# Nanobody mutations against a family 16 glycosyl hydrolase

The target was a family 16 glycosyl hydrolase from Actinomycetes, possibly one domain of it.

Target sequence: MTIYDDLSSQGLRDDRWTFLEIPQPGADPWRYAEPHAVTEVDDGVLSITVETFTRSHSDVQILDNPKHLLVSVDSFDVTAGPRTFSVDMSAENLGATGEDYRDGFAAFNVLEMATGRVFDLAATSQQPYAIHERLFVPGMIPQEEAFTHMVHAPLSGLDFKPHQFHHYAISFDPGAGTVTWAVDDTVVYSTGSATMPSTVQIGFGMFTLHPIRDGRSTSLRGQGLRGRWRNFVVD

Starting nanobody, numbered sequentially: EVQLVESGGGLVQPGRSLTLSCAASGSTIGNFVTGWYRQAPGKQRELVAAIFVEIIFYADSVKGRFTISRDNAKNSIYLQMNSLRPEDTALYYCARPGINTNGYAYWGQGTQVTVSS

Computed backbone of the complex, before any changes:
């Protein structure tokens, strides 16, 4: 059990985190970073504010939507026994109500880069979501094997409070073949899948998900998001 | 601390080959986009090749002549450079991303490749 980052240093640690980047033909890699994001680390809390989402990529294979995504420098084995990855997180939609998650959500991610398998817990101003996905990656992951399952967390089972911190945990049990998503110790989704990841990284950031039309994001609608994170734990 | 160390440069005649190596310490290279860049005197640094998991990109000027590869067991990437030309003369760097908003956070010191008669 390890605190991966207690956020006690000024600013984000470059020996713990990096932005996700995707190689491009004939160009520098595309970085999943909003150019005007304001990042602050204060008293163990990381805050990232994007007043207005602005940056999208028209040529990224599956998602051409604004996002601001950081991933851990370190990788973690999940095959040797049960493991849990957790964070405290809060979300506040700016210029939108948060009733439509596609306008913007904060997330905590567990990612297996080699296979495109991603396990997420997300929040808006209104509610949390569990997300299970396999990303399309040209030349690696065919489109027909890609999916995104967005699961609305049951509000009647949670005392969810807008803009407040809640505890988000994603647990892997290789012996049972299960992945479990929990918010404030309440399981909100689980799988009994035999396809378990082996080596993962953790990530966090901000995402939009309006449909892609004519090869362009439709998520640039004048809205933004504030996300806050504390206590990144690998258990 | 993350460190990248390039090696394998030298002086070679046109048409010959070299293999560059980039060894990483302090973190694994298999989790990030890793690339080779080069910079000739008086020119801007340019991307030569990049590898992300199994996705590989090459600059048009080197396609068919250069091959990037990765050995995760040795925590290293390589650039095989065949059919070298005088215009390939440059200082070659490997890089991986970090938090720096303007590019890769971790660069090596570079290894000089000089192609000359």
């Amino acid at each position: 059990m390890t605190i991966y980052d207690d956020l006690s240093s000024q600013g984000l640690r470059d020996d713990r985190w990096t932005f996700l980047e995707i190689p491009q033909p004939g160009a520098d890699p595309w970085r999943y970073a909003e150019p005007h994001a304001v990042t602050e680390v204060d008293d163990g809390v990381l805050s990232i504010t994007v007043e207005t989402f602005t940056r999208s990529h028209s040529d990224v294979q599956i998602l051409d939507n604004p996002k601001h995504l950081l991933v851990s420098v370190d990788s973690f084995d999940v095959t040797a026994g049960p493991r849990t990855f957790s964070v405290d997180m809060s979300a506040e939609n700016l210029g939108a109500t948060g009733e439509d998650y596609r306008d913007g959500f904060a997330a905590f991610n567990v990612l297996e880069m080699a296979t495109g398998r991603v396990f997420d817990l997300a929040a808006t101003s209104q509610q949390p979501y569990a997300i299970h996905e396999r990303l399309f990656v040209p030349g690696m992951i065919p489109q027909e094997e890609a999916f995104t399952h967005m699961v609305h967390a049951p509000l009647s089972g949670l005392d969810f409070k807008p803009h407040q911190f809640h505890h988000y945990a994603i647990s892997f049990d290789p012996g049972a073949g299960t992945v479990t998503w929990a918010v404030d110790d309440t399981v909100v989704y689980s799988t009994g899948s035999a396809t378990m990841p082996s080596t993962v990284q953790i990530g966090f950031g901000m995402f939009t998900l309006h449909p892609i039309r004519d090869g362009r994001s439709t998520s640039l609608r004048g809205q933004g998001l504030r996300g806050r994170w504390r206590n990144f734990v690998v258990d | 601390e993350v460190q990248l160390v390039e090696s394998g440069g030298g002086l070679v005649q046109p048409g010959r080959s070299l293999t560059l190596s980039c060894a990483a310490s302090g973190s694994t290279i298999g989790n990030f986009v890793t690339g080779w860049y080069r910079q000739a005197p008086g020119k801007q640094r340019e991307l030569v090749a990049a590898i992300f998991v199994e996705i590989i990109f090459y600059a048009d000027s080197v396609k068919g002549r250069f091959t990037i590869s990765r050995d995760n067991a040795k925590n290293s990437i390589y650039l095989q450079m065949n059919s070298l030309r005088p215009e390939d003369t440059a200082l070659y760097y490997c890089a991986r991303p970090g938090i720096n908003t303007n590019g890769y956070a971790y660069w090596g010191q570079g290894t000089q490749v000089t192609v000359s008669s």

Every structure and effect described here was predicted by computer, and nothing was measured in the lab.

## Val33Ala + Pro97Gly

Val33 in the binder's CDR1 lay against target Glu21, Pro23 and Pro29, while Pro97 in CDR3 touched target Glu21 and made a backbone hydrogen bond to Thr18. Changing both was expected to reduce affinity greatly, so the starting nanobody remained the working design. No reliable binding pose emerged. Glycine may have loosened CDR3, although this candidate did not separate the two mutations.

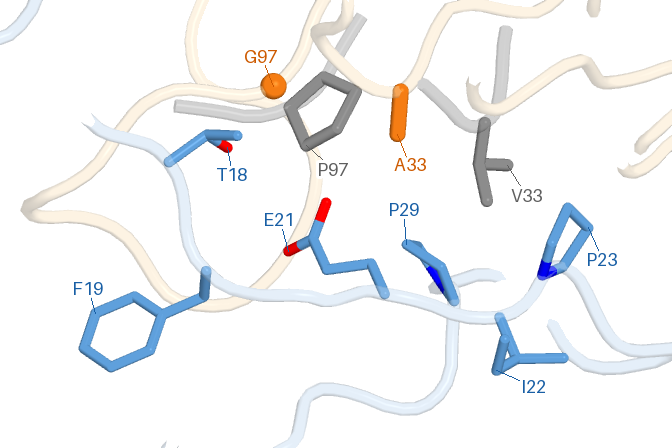
Val33Ala + Pro97Gly near target Thr18, Glu21, Pro23 and Pro29, with old side chains gray, new ones orange and target residues blue. These views use one predicted model apiece and draw its polar contacts as dashes; the text counts only contacts that most of the models share.

## Ile99Asp

Ile99 in CDR3 nestled among target Leu12, Asp14, Trp17, Thr18, Phe19 and Leu70. Aspartate was predicted to reduce affinity sharply and was not kept. The binder could not be placed with confidence, plausibly because a negative charge suits neither this largely hydrophobic pocket nor the neighboring target Asp14.

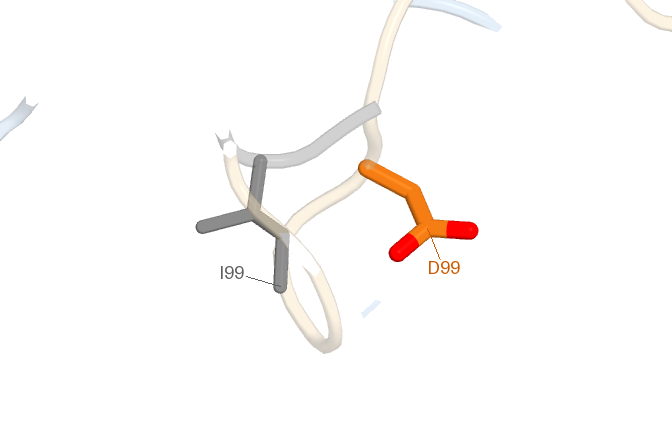
Ile99Asp, with the previous binder overlaid on the new pose.

## Phe52Gly + Tyr104Arg

Phe52 in CDR2 rested on target Ile22 and Pro23, and Tyr104 in CDR3 on target Pro29. A large expected reduction in affinity ruled this candidate out, and its pose was uncertain. Removing aromatic rings probably cost hydrophobic packing, but either mutation could have been responsible.

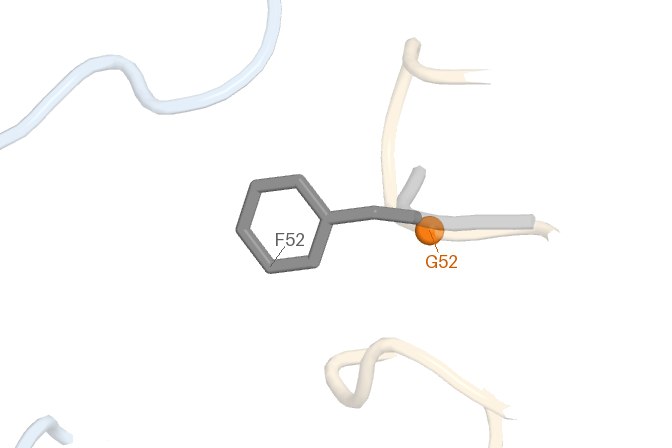
Phe52Gly, with the previous binder superimposed on the new pose.

## Ile99Thr + Asn100Ser

This candidate changed Ile99, in the target pocket around Trp17, and its CDR3 neighbor Asn100, which had no consistent contact. The pair was expected to enhance affinity and entered the working design.

Thr99 still touched target Leu12, Trp17 and Leu70, and added hydrogen bonds to Asp14 and the Leu12 backbone. The Ser100 backbone bonded to target Arg31. Binder Gly98 exchanged its bond to Arg31 for a backbone pairing with target Phe19, while binder Tyr104 left target Pro29. Threonine may satisfy both the pocket's nonpolar wall and its polar rim, though its contribution was not isolated.

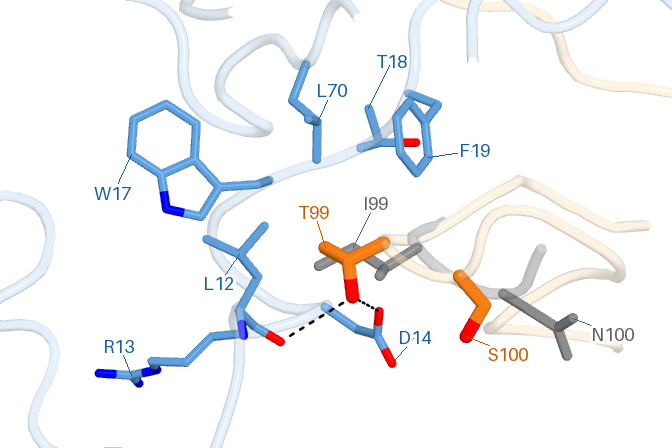
Ile99Thr + Asn100Ser beside target Leu12, Asp14, Trp17 and Leu70.

## Val33Arg + Thr99Tyr

Binder Val33 contacted target Glu21, Pro23 and Pro29, and Thr99 held its hydrogen bonds to target Leu12 and Asp14. Replacing them was predicted to reduce affinity severely, and the working design stood. No dependable pose was found. Either larger side chain might have crowded its site.

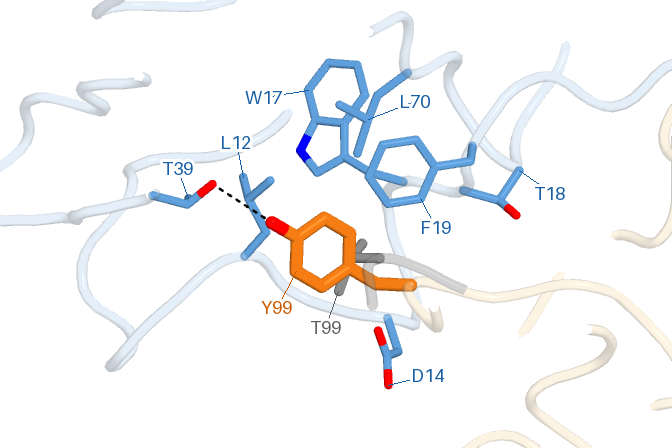
Thr99Tyr among target Leu12, Asp14, Trp17, Phe19 and Leu70.

## Phe57Ala

Phe57 in CDR2 leaned on target loop residues Gln24 and Pro25. Alanine was expected to enhance affinity greatly and was carried forward. Ala57 met target Pro23 and Gln24, while Asn31 in CDR1 gained hydrogen bonds to target Gln201 and the Val73 backbone. Removing the ring may have let the binder settle more comfortably against the loop, with effects reaching CDR1.

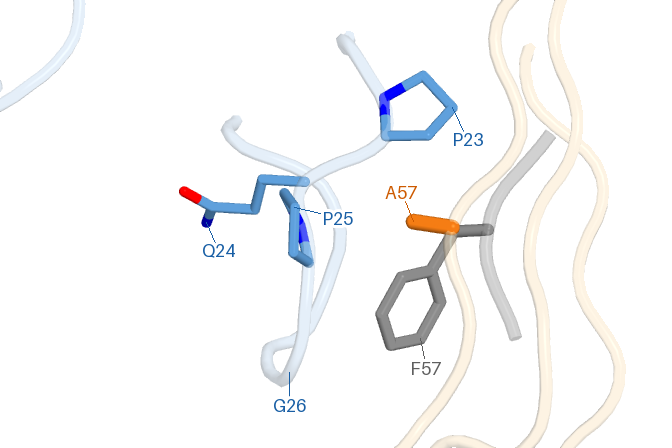
Phe57Ala alongside target Pro23, Gln24, Pro25 and Gly26.

## Pro97Ser + Ala105Asp

In CDR3, Pro97 engaged target Thr18 and Glu21, and Ala105 touched target Asp14. Predicted affinity was much reduced, so neither mutation stayed. Ser97 hydrogen-bonded to Glu21, but Asp105 found no stable partner, and binder Arg96 lost its bond to the Asp14 backbone. Repulsion between the aspartates, a more flexible loop, or both could account for this.

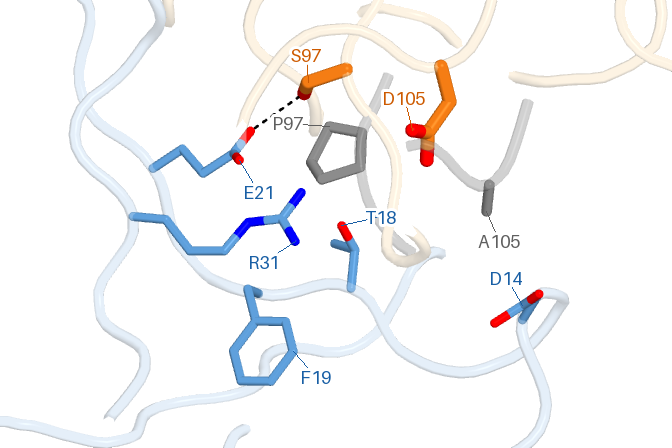
Pro97Ser + Ala105Asp near target Asp14, Thr18 and Glu21.

## Thr101Val + Tyr104Phe

The backbone of CDR3 Thr101 bonded to target Arg31, while Tyr104 only grazed target Glu21, Pro29 and Arg31. This candidate was expected to reduce affinity substantially and was dropped. Val101 lay against target Phe19 without the Arg31 bond, and Phe104 brushed Arg31. Binder Tyr58 and Thr99 also lost bonds to target Gly26 and Leu12, respectively. Each mutation removed a hydroxyl, and one or both of these may have helped position CDR3.

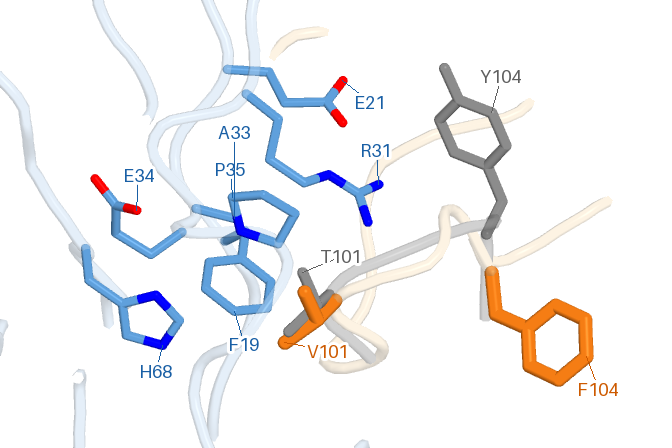
Thr101Val + Tyr104Phe beside target Phe19, Glu21, Arg31 and Ala33.

## Thr99Trp + Gly103Tyr

Binder Thr99 occupied the pocket lined by target Leu12, Trp17 and Leu70, and the backbone of Gly103, also in CDR3, bonded to target Arg31. The prediction was a steep reduction in affinity, leaving the working design unchanged. Trp99 still bonded to target Leu12 and Asp14 but lost Trp17 and Leu70, while Tyr103 merely skimmed Arg31. Tryptophan may be too large for the pocket, or the loop may need glycine's flexibility at position 103.

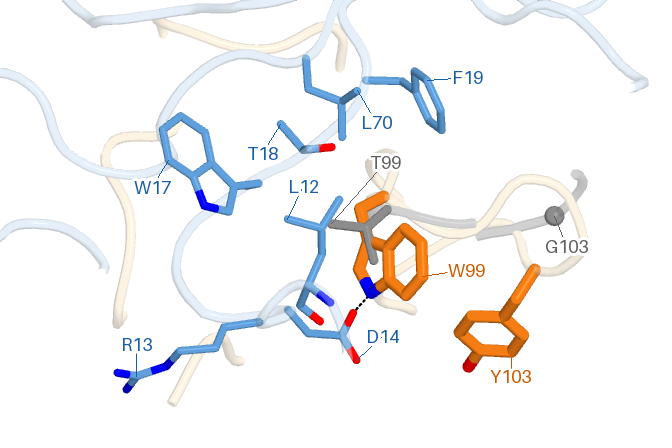
Thr99Trp + Gly103Tyr with target Leu12, Asp14, Trp17 and Leu70.

## Pro97Gly

Binder Pro97, which bonded through its backbone to target Thr18 and rested on Glu21, was now changed alone. Glycine was expected to reduce affinity greatly and was discarded. It hardly reached Glu21, the Thr18 bond disappeared, and binder Arg96 again released target Asp14. Proline's rigid ring probably holds CDR3 in a shape that fits the target strand.

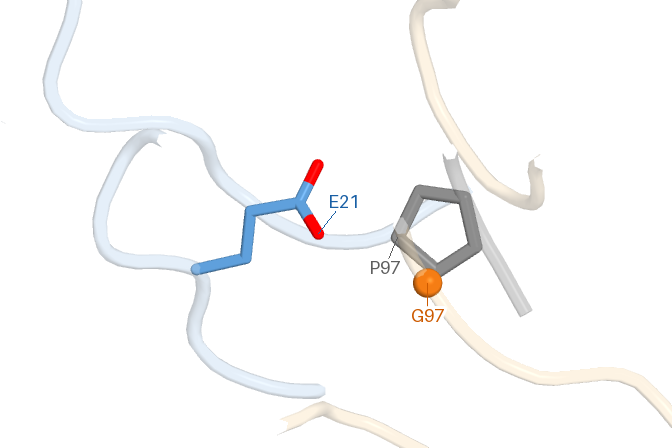
Pro97Gly near target Glu21, with the previous binder overlaid on the new pose.

## Ser27Asp

Ser27 in CDR1 made only glancing contact with target Val73. Aspartate brought a large predicted reduction in affinity and was not adopted. The pose became uncertain, and serine's slight contact does not explain so large an effect.

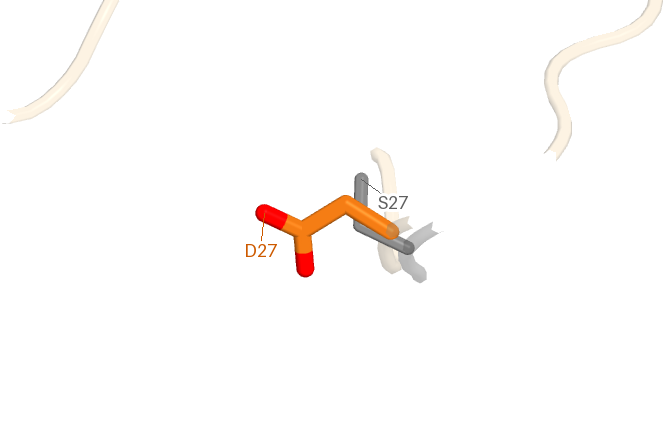
Ser27Asp, with the previous binder aligned to the new pose.

## Phe52Tyr + Tyr106Pro

Binder Phe52 by now sat against target Leu20, Ile22, Pro23 and Met113, and Tyr106 in CDR3 against target Asp14. Together the mutations were expected to reduce affinity drastically, and both were set aside. No trustworthy pose resulted. A hydroxyl may be unwelcome in that hydrophobic patch, or proline may have distorted the base of CDR3.

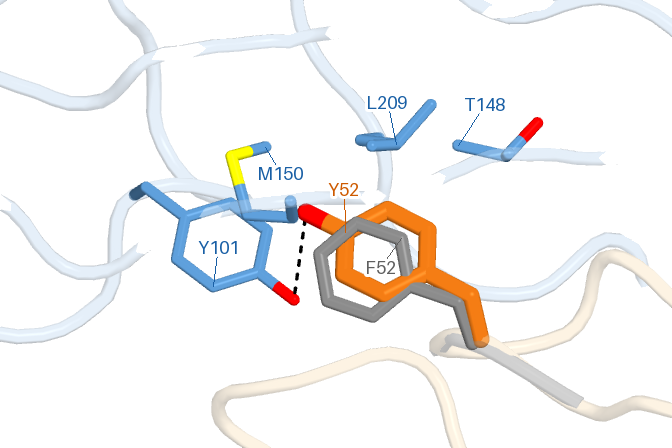
Phe52Tyr near target Tyr101, Thr148, Met150 and Leu209, with the previous binder overlaid on the new pose.

## Phe32Val + Val33Gly

In CDR1, Phe32 lightly touched target Thr18 and Val73, and Val33 lay on target Glu21 and Pro29. This pair was predicted to enhance affinity and joined the working design. Val32 settled against Thr18, while Gly33 made no lasting contact. Binder Tyr104 gained packing with target Glu21, and binder Ile55 left target Met140. The smaller residues may have allowed a closer local fit, though neither can be credited alone.

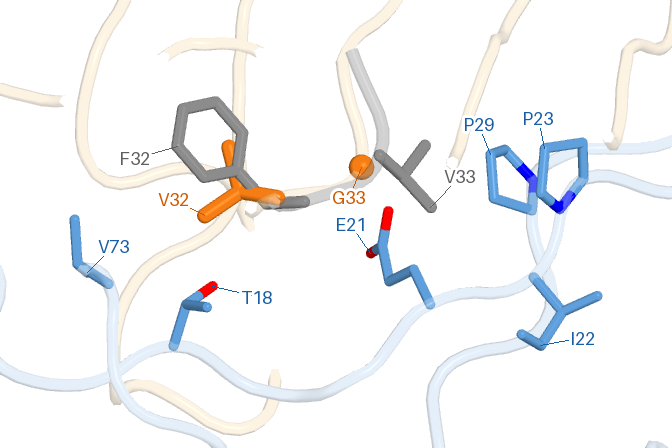
Phe32Val + Val33Gly near target Thr18, Glu21, Pro29 and Val73.

## Thr99Tyr + Thr101Ile

Binder Thr99 still filled its pocket, and Thr101 touched target Phe19 and Ala33 while bonding to Arg31. Expected affinity was heavily reduced, so the working design was retained. Tyr99 contacted target Leu12, Asp14 and Phe19 without threonine's hydrogen bonds, and Ile101 had no persistent contact. Extra bulk at either position probably disturbed the fit of CDR3.

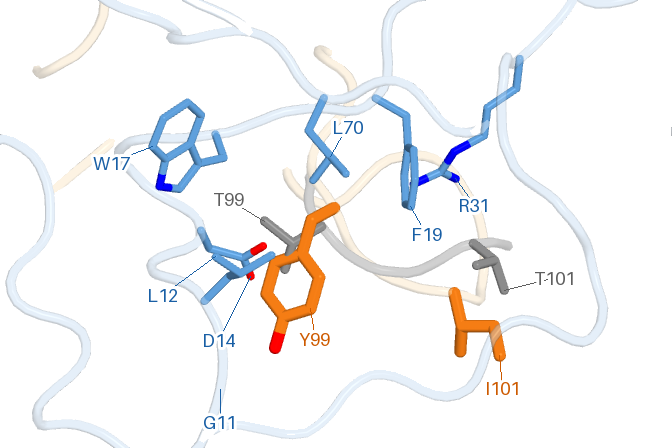
Thr99Tyr + Thr101Ile beside target Leu12, Asp14, Phe19 and Arg31.

## Phe32Val + Val33Gly + Phe57Ala + Ile99Thr + Asn100Ser

The best design combined these mutations. Its interface was confidently modelled, and its predicted affinity was greatly enhanced over the start.

Final sequence: EVQLVESGGGLVQPGRSLTLSCAASGSTIGNVGTGWYRQAPGKQRELVAAIFVEIIAYADSVKGRFTISRDNAKNSIYLQMNSLRPEDTALYYCARPGTSTNGYAYWGQGTQVTVSS

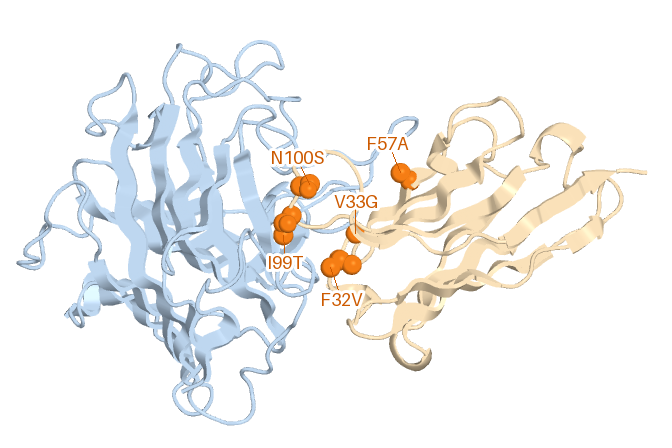
The whole final complex, with the target pale blue, the binder pale orange and side chains that differ from the start as orange spheres.

## What the predictions favored

CDR3 carried much of the interface. The predictions favored rigid Pro97 against target Thr18 and Glu21, and a compact, uncharged residue at binder position 99. Threonine, introduced with Ser100, did best there, combining hydrophobic contact with hydrogen bonds to target Leu12 and Asp14. The backbones of binder Ser100, Thr101 and Gly103 held target Arg31.

In CDR2, Phe52 covered the hydrophobic patch around target Ile22, while position 57 favored alanine over a ring. In CDR1, the small Val32 and Gly33 were favored as a pair, and Asn31 bonded to target Val73 and Gln201.

The clearest binder changes to avoid were aspartate at 27 or 99 and glycine at 97. Aromatic residues at 99 and replacements of Phe52 or Thr101 were also disfavored, but were tested only alongside other mutations.